Target, an N-sulphoglucosamine sulphohydrolase C-terminal domain-containing protein from Protostomia: MGYSMVSRDYRYTEWIGFDTTNFRRNWTNVYARELYNLNSDPREDSNVANSPKYKDLVIALSSRLRELVEN

Starting binder, a 126-residue nanobody: QVQLQESGGGLVAAGGSLRLSCAASGNIDSIQIVGWYRQAPGKERELVASIRKDGGTNYADSVKGRFTISRDNAKNTVYLAMASLKPEDTAVYYCAASLFYLPGRPQDRPHKYDYWGQGTQVTVSS

This is the structural model for those sequences.
């Protein structure tokens, strides 16, 4: 299951597992992340989610995405 | 930081029309979606209409065909044009903005909006 969040500067996506027993999202089972810098890469050709430069940003965006999806 | 100020509320007879304005200031280029909410006495705040930065709109079923949300980018203002008003439309109307848009998901819960105006009263007399 993929969940996305778009701001002025970024599109961030997490691909996560699903708990079929409790019918709930399993945020501990993330099998892919996508992050695109919309200013420097408007065509979204370069996924930077695993770049060391963006590590802290990914953490912050992940936290916000999970809050917005679950609330 | 984003600041929102509503205006245009007031008393209007049933069947009448009114236009609300939501003026935005501050870091307005970061806004992805603006919503109009309303709250009647004893009720929860509910989404009335929203407009995305790309121009996409959404309406509550109770106002479809009567209300129109629009945006004037030169004035940094979002409008809610209300026609065929009913006493049931009586409420405090709030403008809200979010710096995030969630593709393919409902964005009608108030907690998904980061910034809020103070509200403007609309009273529709029968």
């Amino acid at each position: 299951m993929g969940y996305s969040m778009v701001s002025r500067d970024y599109r961030y996506t997490e691909w996560i597992g699903f708990d079929t027993t409790n019918f709930r999202r399993n945020w501990t089972n993330v099998y892919a992340r996508e992050l695109y810098n919309l200013n420097s890469d408007p065509r979204e050709d370069s996924n930077v989610a695993n770049s060391p430069k963006y590590k802290d940003l990914v953490i912050a965006l992940s936290s916000r995405l999970r809050e917005l999806v679950e609330n | 930081q984003v600041q929102l100020q509503e205006s245009g509320g007031g008393l209007v007879a049933a069947g009448g029309s009114l236009r609300l304005s939501c003026a935005a200031s501050g870091n307005i280029d970061s806004i992805q979606i603006v919503g109009w909410y309303r709250q009647a006495p004893g009720k929860e705040r509910e989404l009335v209409a929203s407009i995305r930065k790309d121009g996409g709109t959404n309406y509550a079923d109770s106002v479809k065909g009567r209300f129109t949300i629009s945006r004037d980018n030169a004035k940094n203002t979002v409008y809610l044009a209300m026609a065929s008003l009913k006493p049931e439309d009586t409420a405090v109307y709030y403008c809200a903005a979010s710096l995030f848009y969630l593709p393919g998901r409902p964005q009608d819960r108030p907690h998904k909006y980061d910034y809020w105006g103070q509200g403007t009263q609309v009273t529709v007399s029968s």

The site spans a target strand (Tyr3 to Val6), the following loop (Ser7, Arg8) and the C-terminal helix and tail (Leu61 to Asn71). The nanobody, numbered sequentially, reaches the loop with CDR1 and lays CDR3 against strand and helix. All structures here are predicted, and every binding outcome is computed from them rather than measured. Each variant is compared with the parent sequence, meaning the best design so far.

After Ser30Leu/Gln32Ser in CDR1, the binder is predicted to bind more loosely. Ser30 hydrogen-bonds to target Arg8, and Gln32 rests on target Ser7. Leucine has no hydroxyl and serine has less reach than glutamine, so either could matter, but the variant has no reliable pose to inspect.

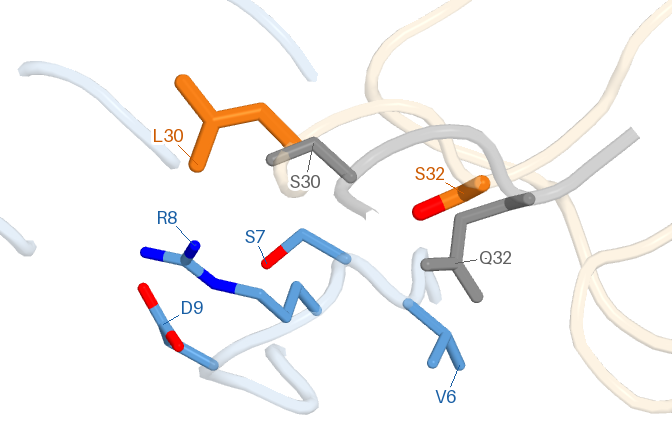
Ser30Leu/Gln32Ser near target Ser7 and Arg8, with old side chains gray, new ones orange and target residues blue. Only one of the repeated predictions is pictured each time, with dashes for its possible hydrogen bonds; only those that persist from model to model count as bonds in the text.

Phe100Val/Arg105Phe in CDR3 appears severely detrimental to predicted binding. The parent's Phe100 bridges target Met5, Ser7 and Arg64, while Arg105 lies against target Tyr3 and Val69. No dependable complex emerges. Valine may be too small to span strand and helix, though Phe105 could share the blame.

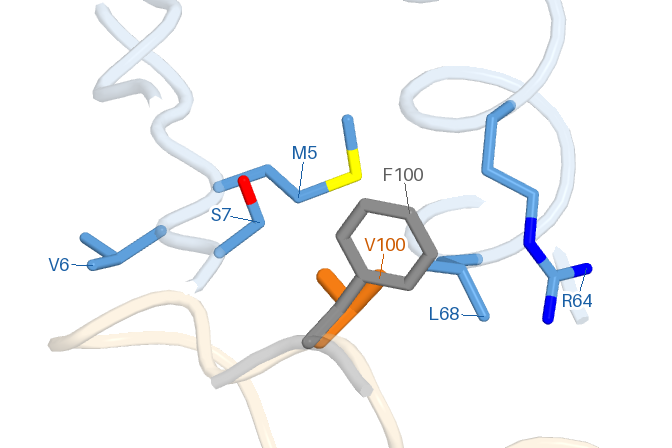
Phe100Val overlaid on the parent pose, near target Met5, Ser7 and Arg64.

Introducing Phe100Tyr/Tyr101Leu lowers predicted affinity and leaves the pose uncertain. The added hydroxyl at 100 might sit badly in the largely nonpolar space by target Met5. However, the neighboring residue, whose backbone hydrogen-bonds to that of target Val6, changes too.

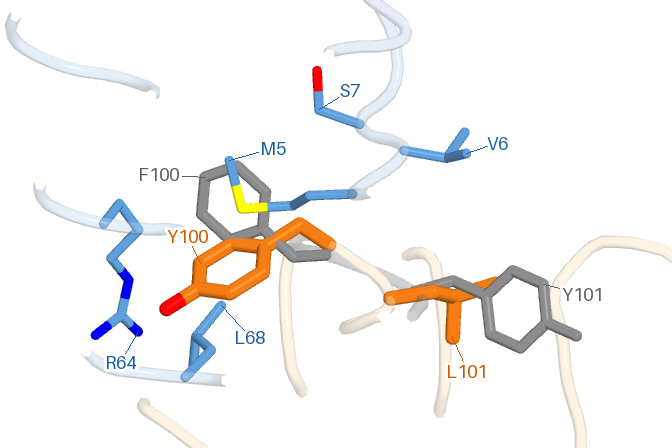
Phe100Tyr/Tyr101Leu overlaid on the parent pose, near target Met5, Val6 and Arg64.

With Gln32Ala/Phe100Leu, predicted binding is far below the parent's, with no convincing placement. Alanine shortens the side chain touching target Ser7, and leucine keeps position 100 hydrophobic but removes the flat ring. Each replacement of Phe100 so far fares poorly, which suggests the ring matters, though none comes alone.

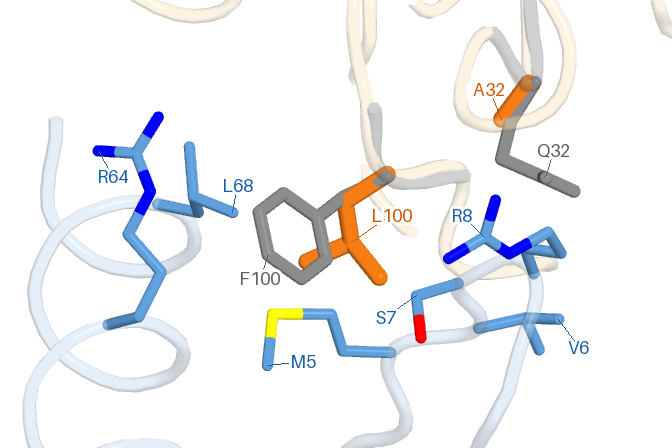
Gln32Ala/Phe100Leu overlaid on the parent pose, near target Met5, Ser7 and Arg64.

After Ser30Asp/Asp114Trp, the binder is expected to bind much more loosely. Aspartate could in principle suit target Arg8, but tryptophan in CDR3 cannot keep Asp114's salt bridge to target Arg64. That loss is a plausible cause, although the model settles on no clear pose.

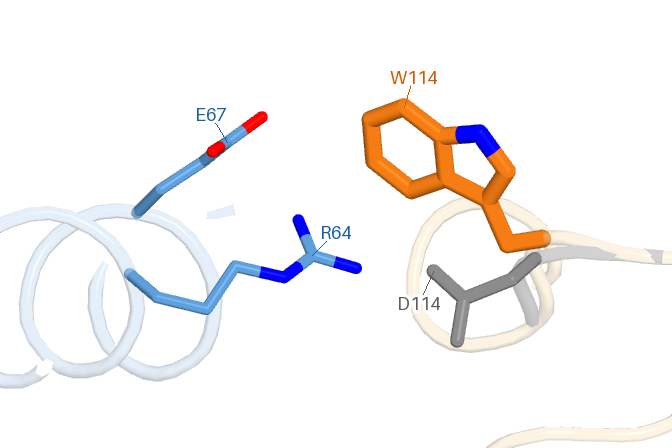
Asp114Trp overlaid on the parent pose, near target Arg64 and Glu67.

Tyr101Gly/Arg109Lys appears highly detrimental to modelled binding, and the docking becomes unreliable. Tyr101 pairs with target Val6 through its backbone, while Arg109 only grazes target Asn71. Glycine can make the same bond, but its flexibility may leave CDR3 less ready to pair.

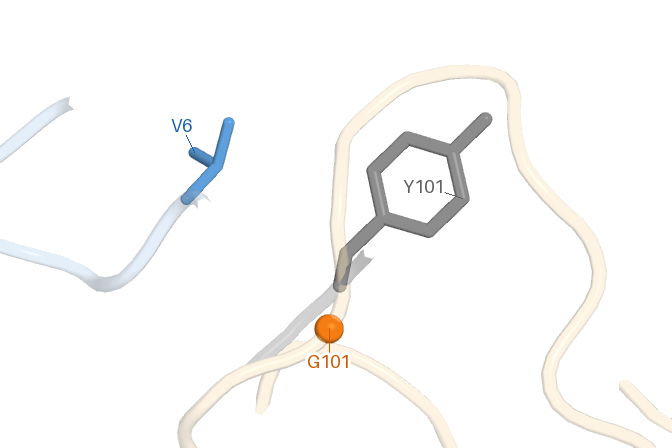
Tyr101Gly overlaid on the parent pose, beside target Val6.

Introducing Tyr101Val/Lys112Asn sharply lowers predicted affinity. Valine usually suits strand pairing, while asparagine may be too short to cover target Leu68 as Lys112 does. Without a trustworthy pose, the cause stays open.

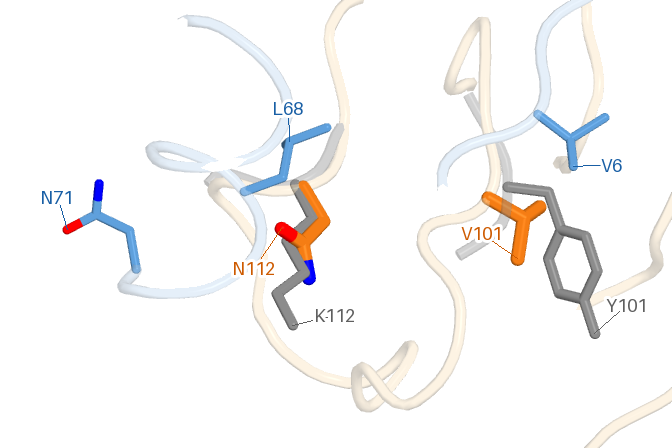
Tyr101Val/Lys112Asn overlaid on the parent pose, near target Val6, Leu68 and Asn71.

With Tyr101Leu/Pro103Leu, predicted binding is up, and this becomes the parent sequence. Leu101 keeps the backbone bond to target Val6 and now packs against that residue. Pro103 rested on target Ser4 and Val6, whereas Leu103 touches Ser4 and bonds to its backbone. Proline lacks an amide hydrogen, so replacing it plausibly lets the strand pairing extend. Contact with target Val69 also passes from binder Arg105 to Leu102.

Leu101 was part of an earlier variant predicted to be weaker, so either Tyr100 was the trouble there or Leu101 needs this partner.

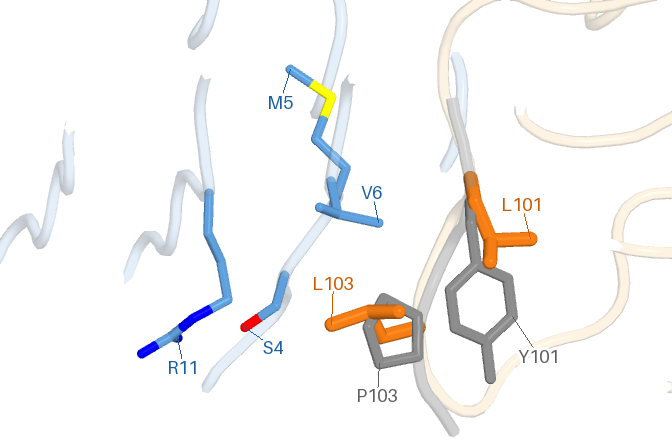
Tyr101Leu/Pro103Leu along target Ser4, Met5 and Val6.

After Ile28Thr/Gln32Leu, the binder is predicted to bind about as before, so the parent stays. Neither residue at 28 makes lasting contact, and Leu32 leans on target Ser7 as glutamine did. That contact seems not to need an amide.

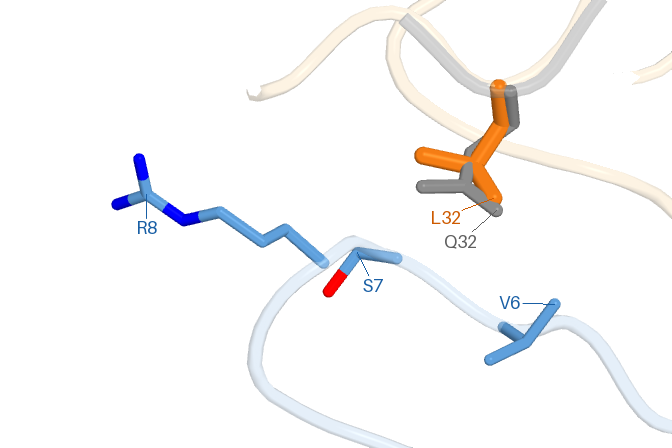
Gln32Leu near target Val6, Ser7 and Arg8.

Ser98Ala/Arg105Gln appears beneficial to computed binding, and both substitutions are carried forward. Gln105 retains the packing on target Tyr3 without placing a positive charge near target Arg25. Relief of that repulsion is the likeliest explanation. Ala98 gives up only a glancing touch on target Arg64, but an effect on loop shape cannot be excluded.

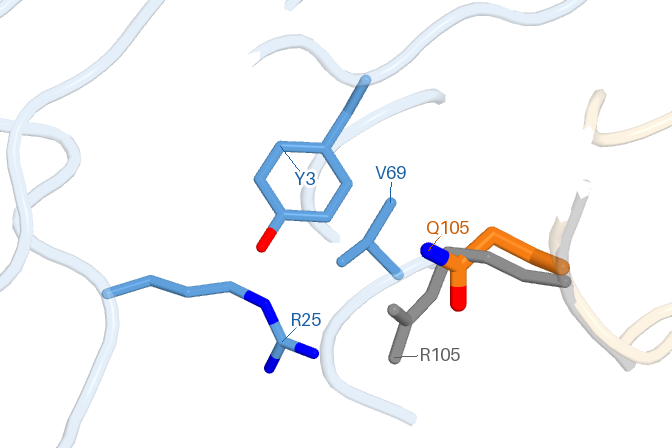
Arg105Gln near target Tyr3, Arg25 and Val69.

Introducing Lys112Gln raises predicted affinity and gives the next parent sequence. Like lysine, glutamine packs on target Leu68, but it also hydrogen-bonds to that residue's backbone. Binder Arg109 gains bonds to the backbone of target Leu68 and Val69 as well. Helix ends expose unpaired carbonyls, and glutamine seems to have the right reach and donor group to meet one.

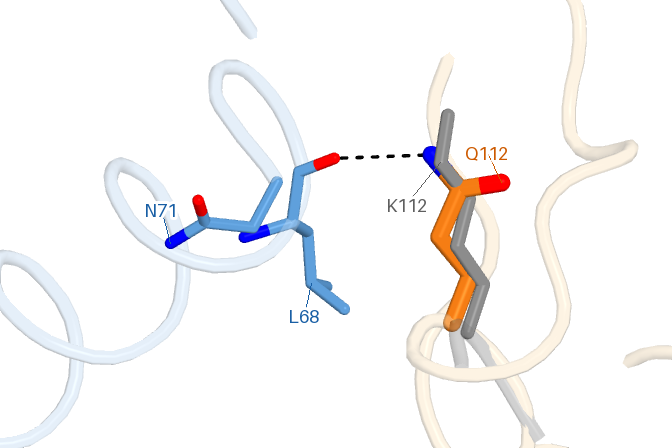
Lys112Gln beside target Leu68 and Asn71.

With Leu102Thr/Gln105Thr, predicted binding is down. Leu102 sits against target Leu68, whereas the smaller, more polar threonine only brushes Ser4, Met5, Leu68 and Val69. Thr105 keeps target Tyr3 and adds Val69, yet Phe100 loses target Leu61 and Arg64, and Leu101 loses its packing on Val6. An underfilled space at 102 may loosen the neighboring residues.

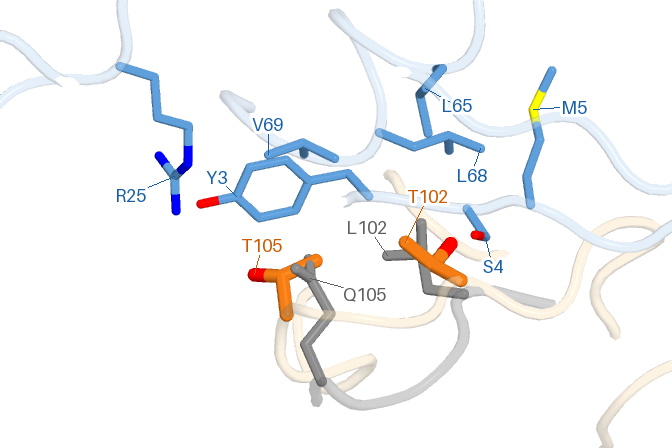
Leu102Thr/Gln105Thr among target Tyr3, Met5, Leu68 and Val69.

After Leu101Val/Leu102Val, the binder is expected to bind more loosely. Val101 holds the backbone bond to target Val6 but no longer packs on it, although binder Leu103 picks up that contact. Val102 still touches target Leu68. The contacts change little, so the shorter side chains may simply fill the interface less well.

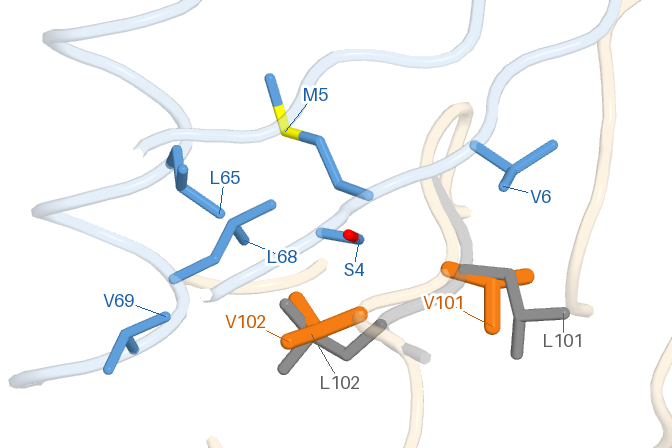
Leu101Val/Leu102Val near target Val6, Leu65 and Leu68.

Gln112Phe appears detrimental to predicted binding. The ring still packs on target Leu68 but cannot hydrogen-bond to its backbone, and binder Arg109 loses its bond to target Val69. New packing between binder Leu102 and Val69 does not compensate. This lone substitution supports the idea that 112 benefits from a polar tip.

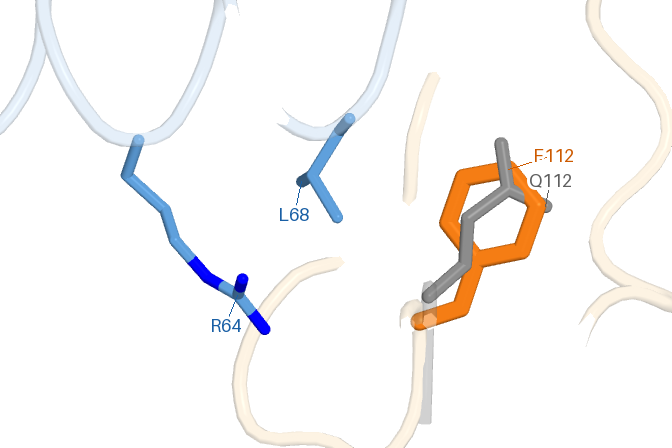
Gln112Phe near target Arg64 and Leu68.

Introducing Leu103Ser/Gln105Ile keeps predicted affinity about level, and the parent is retained. Ser103 gives up packing on target Ser4 but keeps the backbone bond, consistent with the main chain mattering most here. Ile105 touches target Tyr3 and Val69, and binder His111 gains packing and a hydrogen bond at target Leu68. Meanwhile Phe100 loses target Leu61 and Leu101 its packing on Val6, so gains and losses may cancel.

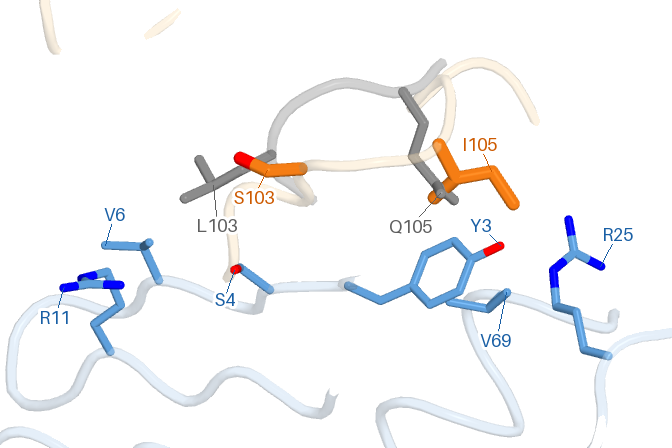
Leu103Ser/Gln105Ile near target Tyr3, Ser4 and Val69.

With His111Arg, predicted binding is flat, and histidine stays. His111 hydrogen-bonds to the backbone of target Glu67 and Asn71 and packs on Asn71, while arginine hardly reaches Asn71. The contacts do not explain why that costs so little.

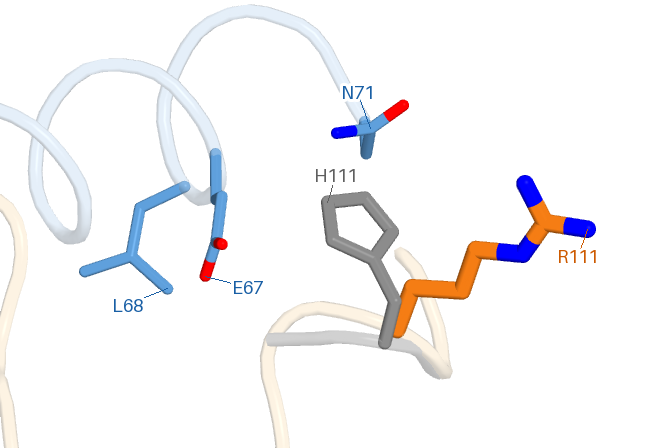
His111Arg near target Glu67, Leu68 and Asn71.

After Leu102Trp, the binder is predicted to bind far more loosely, and no credible pose remains. Leucine fits against target Leu68 between strand and helix, where the much larger indole probably has no room.

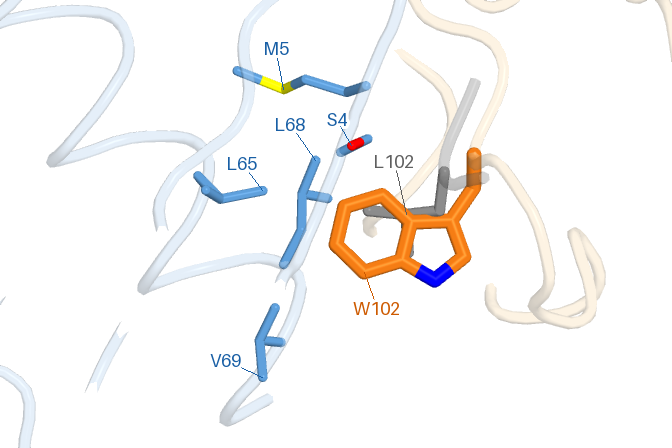
Leu102Trp among target Ser4, Met5, Leu65, Leu68 and Val69.

The best design overall carries Ser98Ala/Tyr101Leu/Pro103Leu/Arg105Gln/Lys112Gln. It has a confidently modelled interface and is predicted to bind far better than the start.

Final binder: QVQLQESGGGLVAAGGSLRLSCAASGNIDSIQIVGWYRQAPGKERELVASIRKDGGTNYADSVKGRFTISRDNAKNTVYLAMASLKPEDTAVYYCAAALFLLLGQPQDRPHQYDYWGQGTQVTVSS

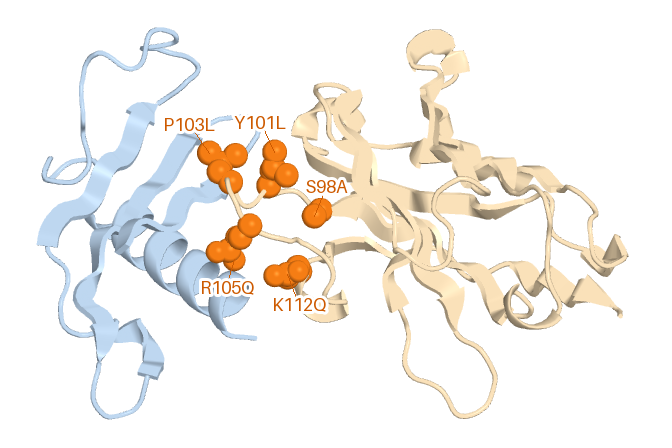
The final complex, with the target pale blue, the binder pale orange and side chains that differ from the start as orange spheres.

For this target, the predictions favor a CDR3 that pairs with the strand while gripping the helix end. Binder positions 101 and 103 bond to the backbone of target Val6 and Ser4, with leucine preferred at 101 and a residue with a free amide hydrogen at 103. Phe100 covers target Met5, Ser7, Leu61, Arg64 and Leu68, and position 102 wants a leucine-sized hydrophobe against Leu68.

Around that core, the models favor a neutral residue at 105 on target Tyr3, glutamine at 112, and Asp114 opposite target Arg64. Binder Arg109 and His111 also bond to the backbone of the helix end and tail, though 111 tolerates arginine. CDR1 adds Asn27 on target Arg8, and glutamine or leucine at 32 on Ser7.

The predictions argue most directly against tryptophan at 102 and phenylalanine at 112. On the evidence of paired substitutions, they also discourage replacing Phe100 or Asp114, shrinking 101 or 102, keeping proline at 103, and putting positive charge near target Arg25.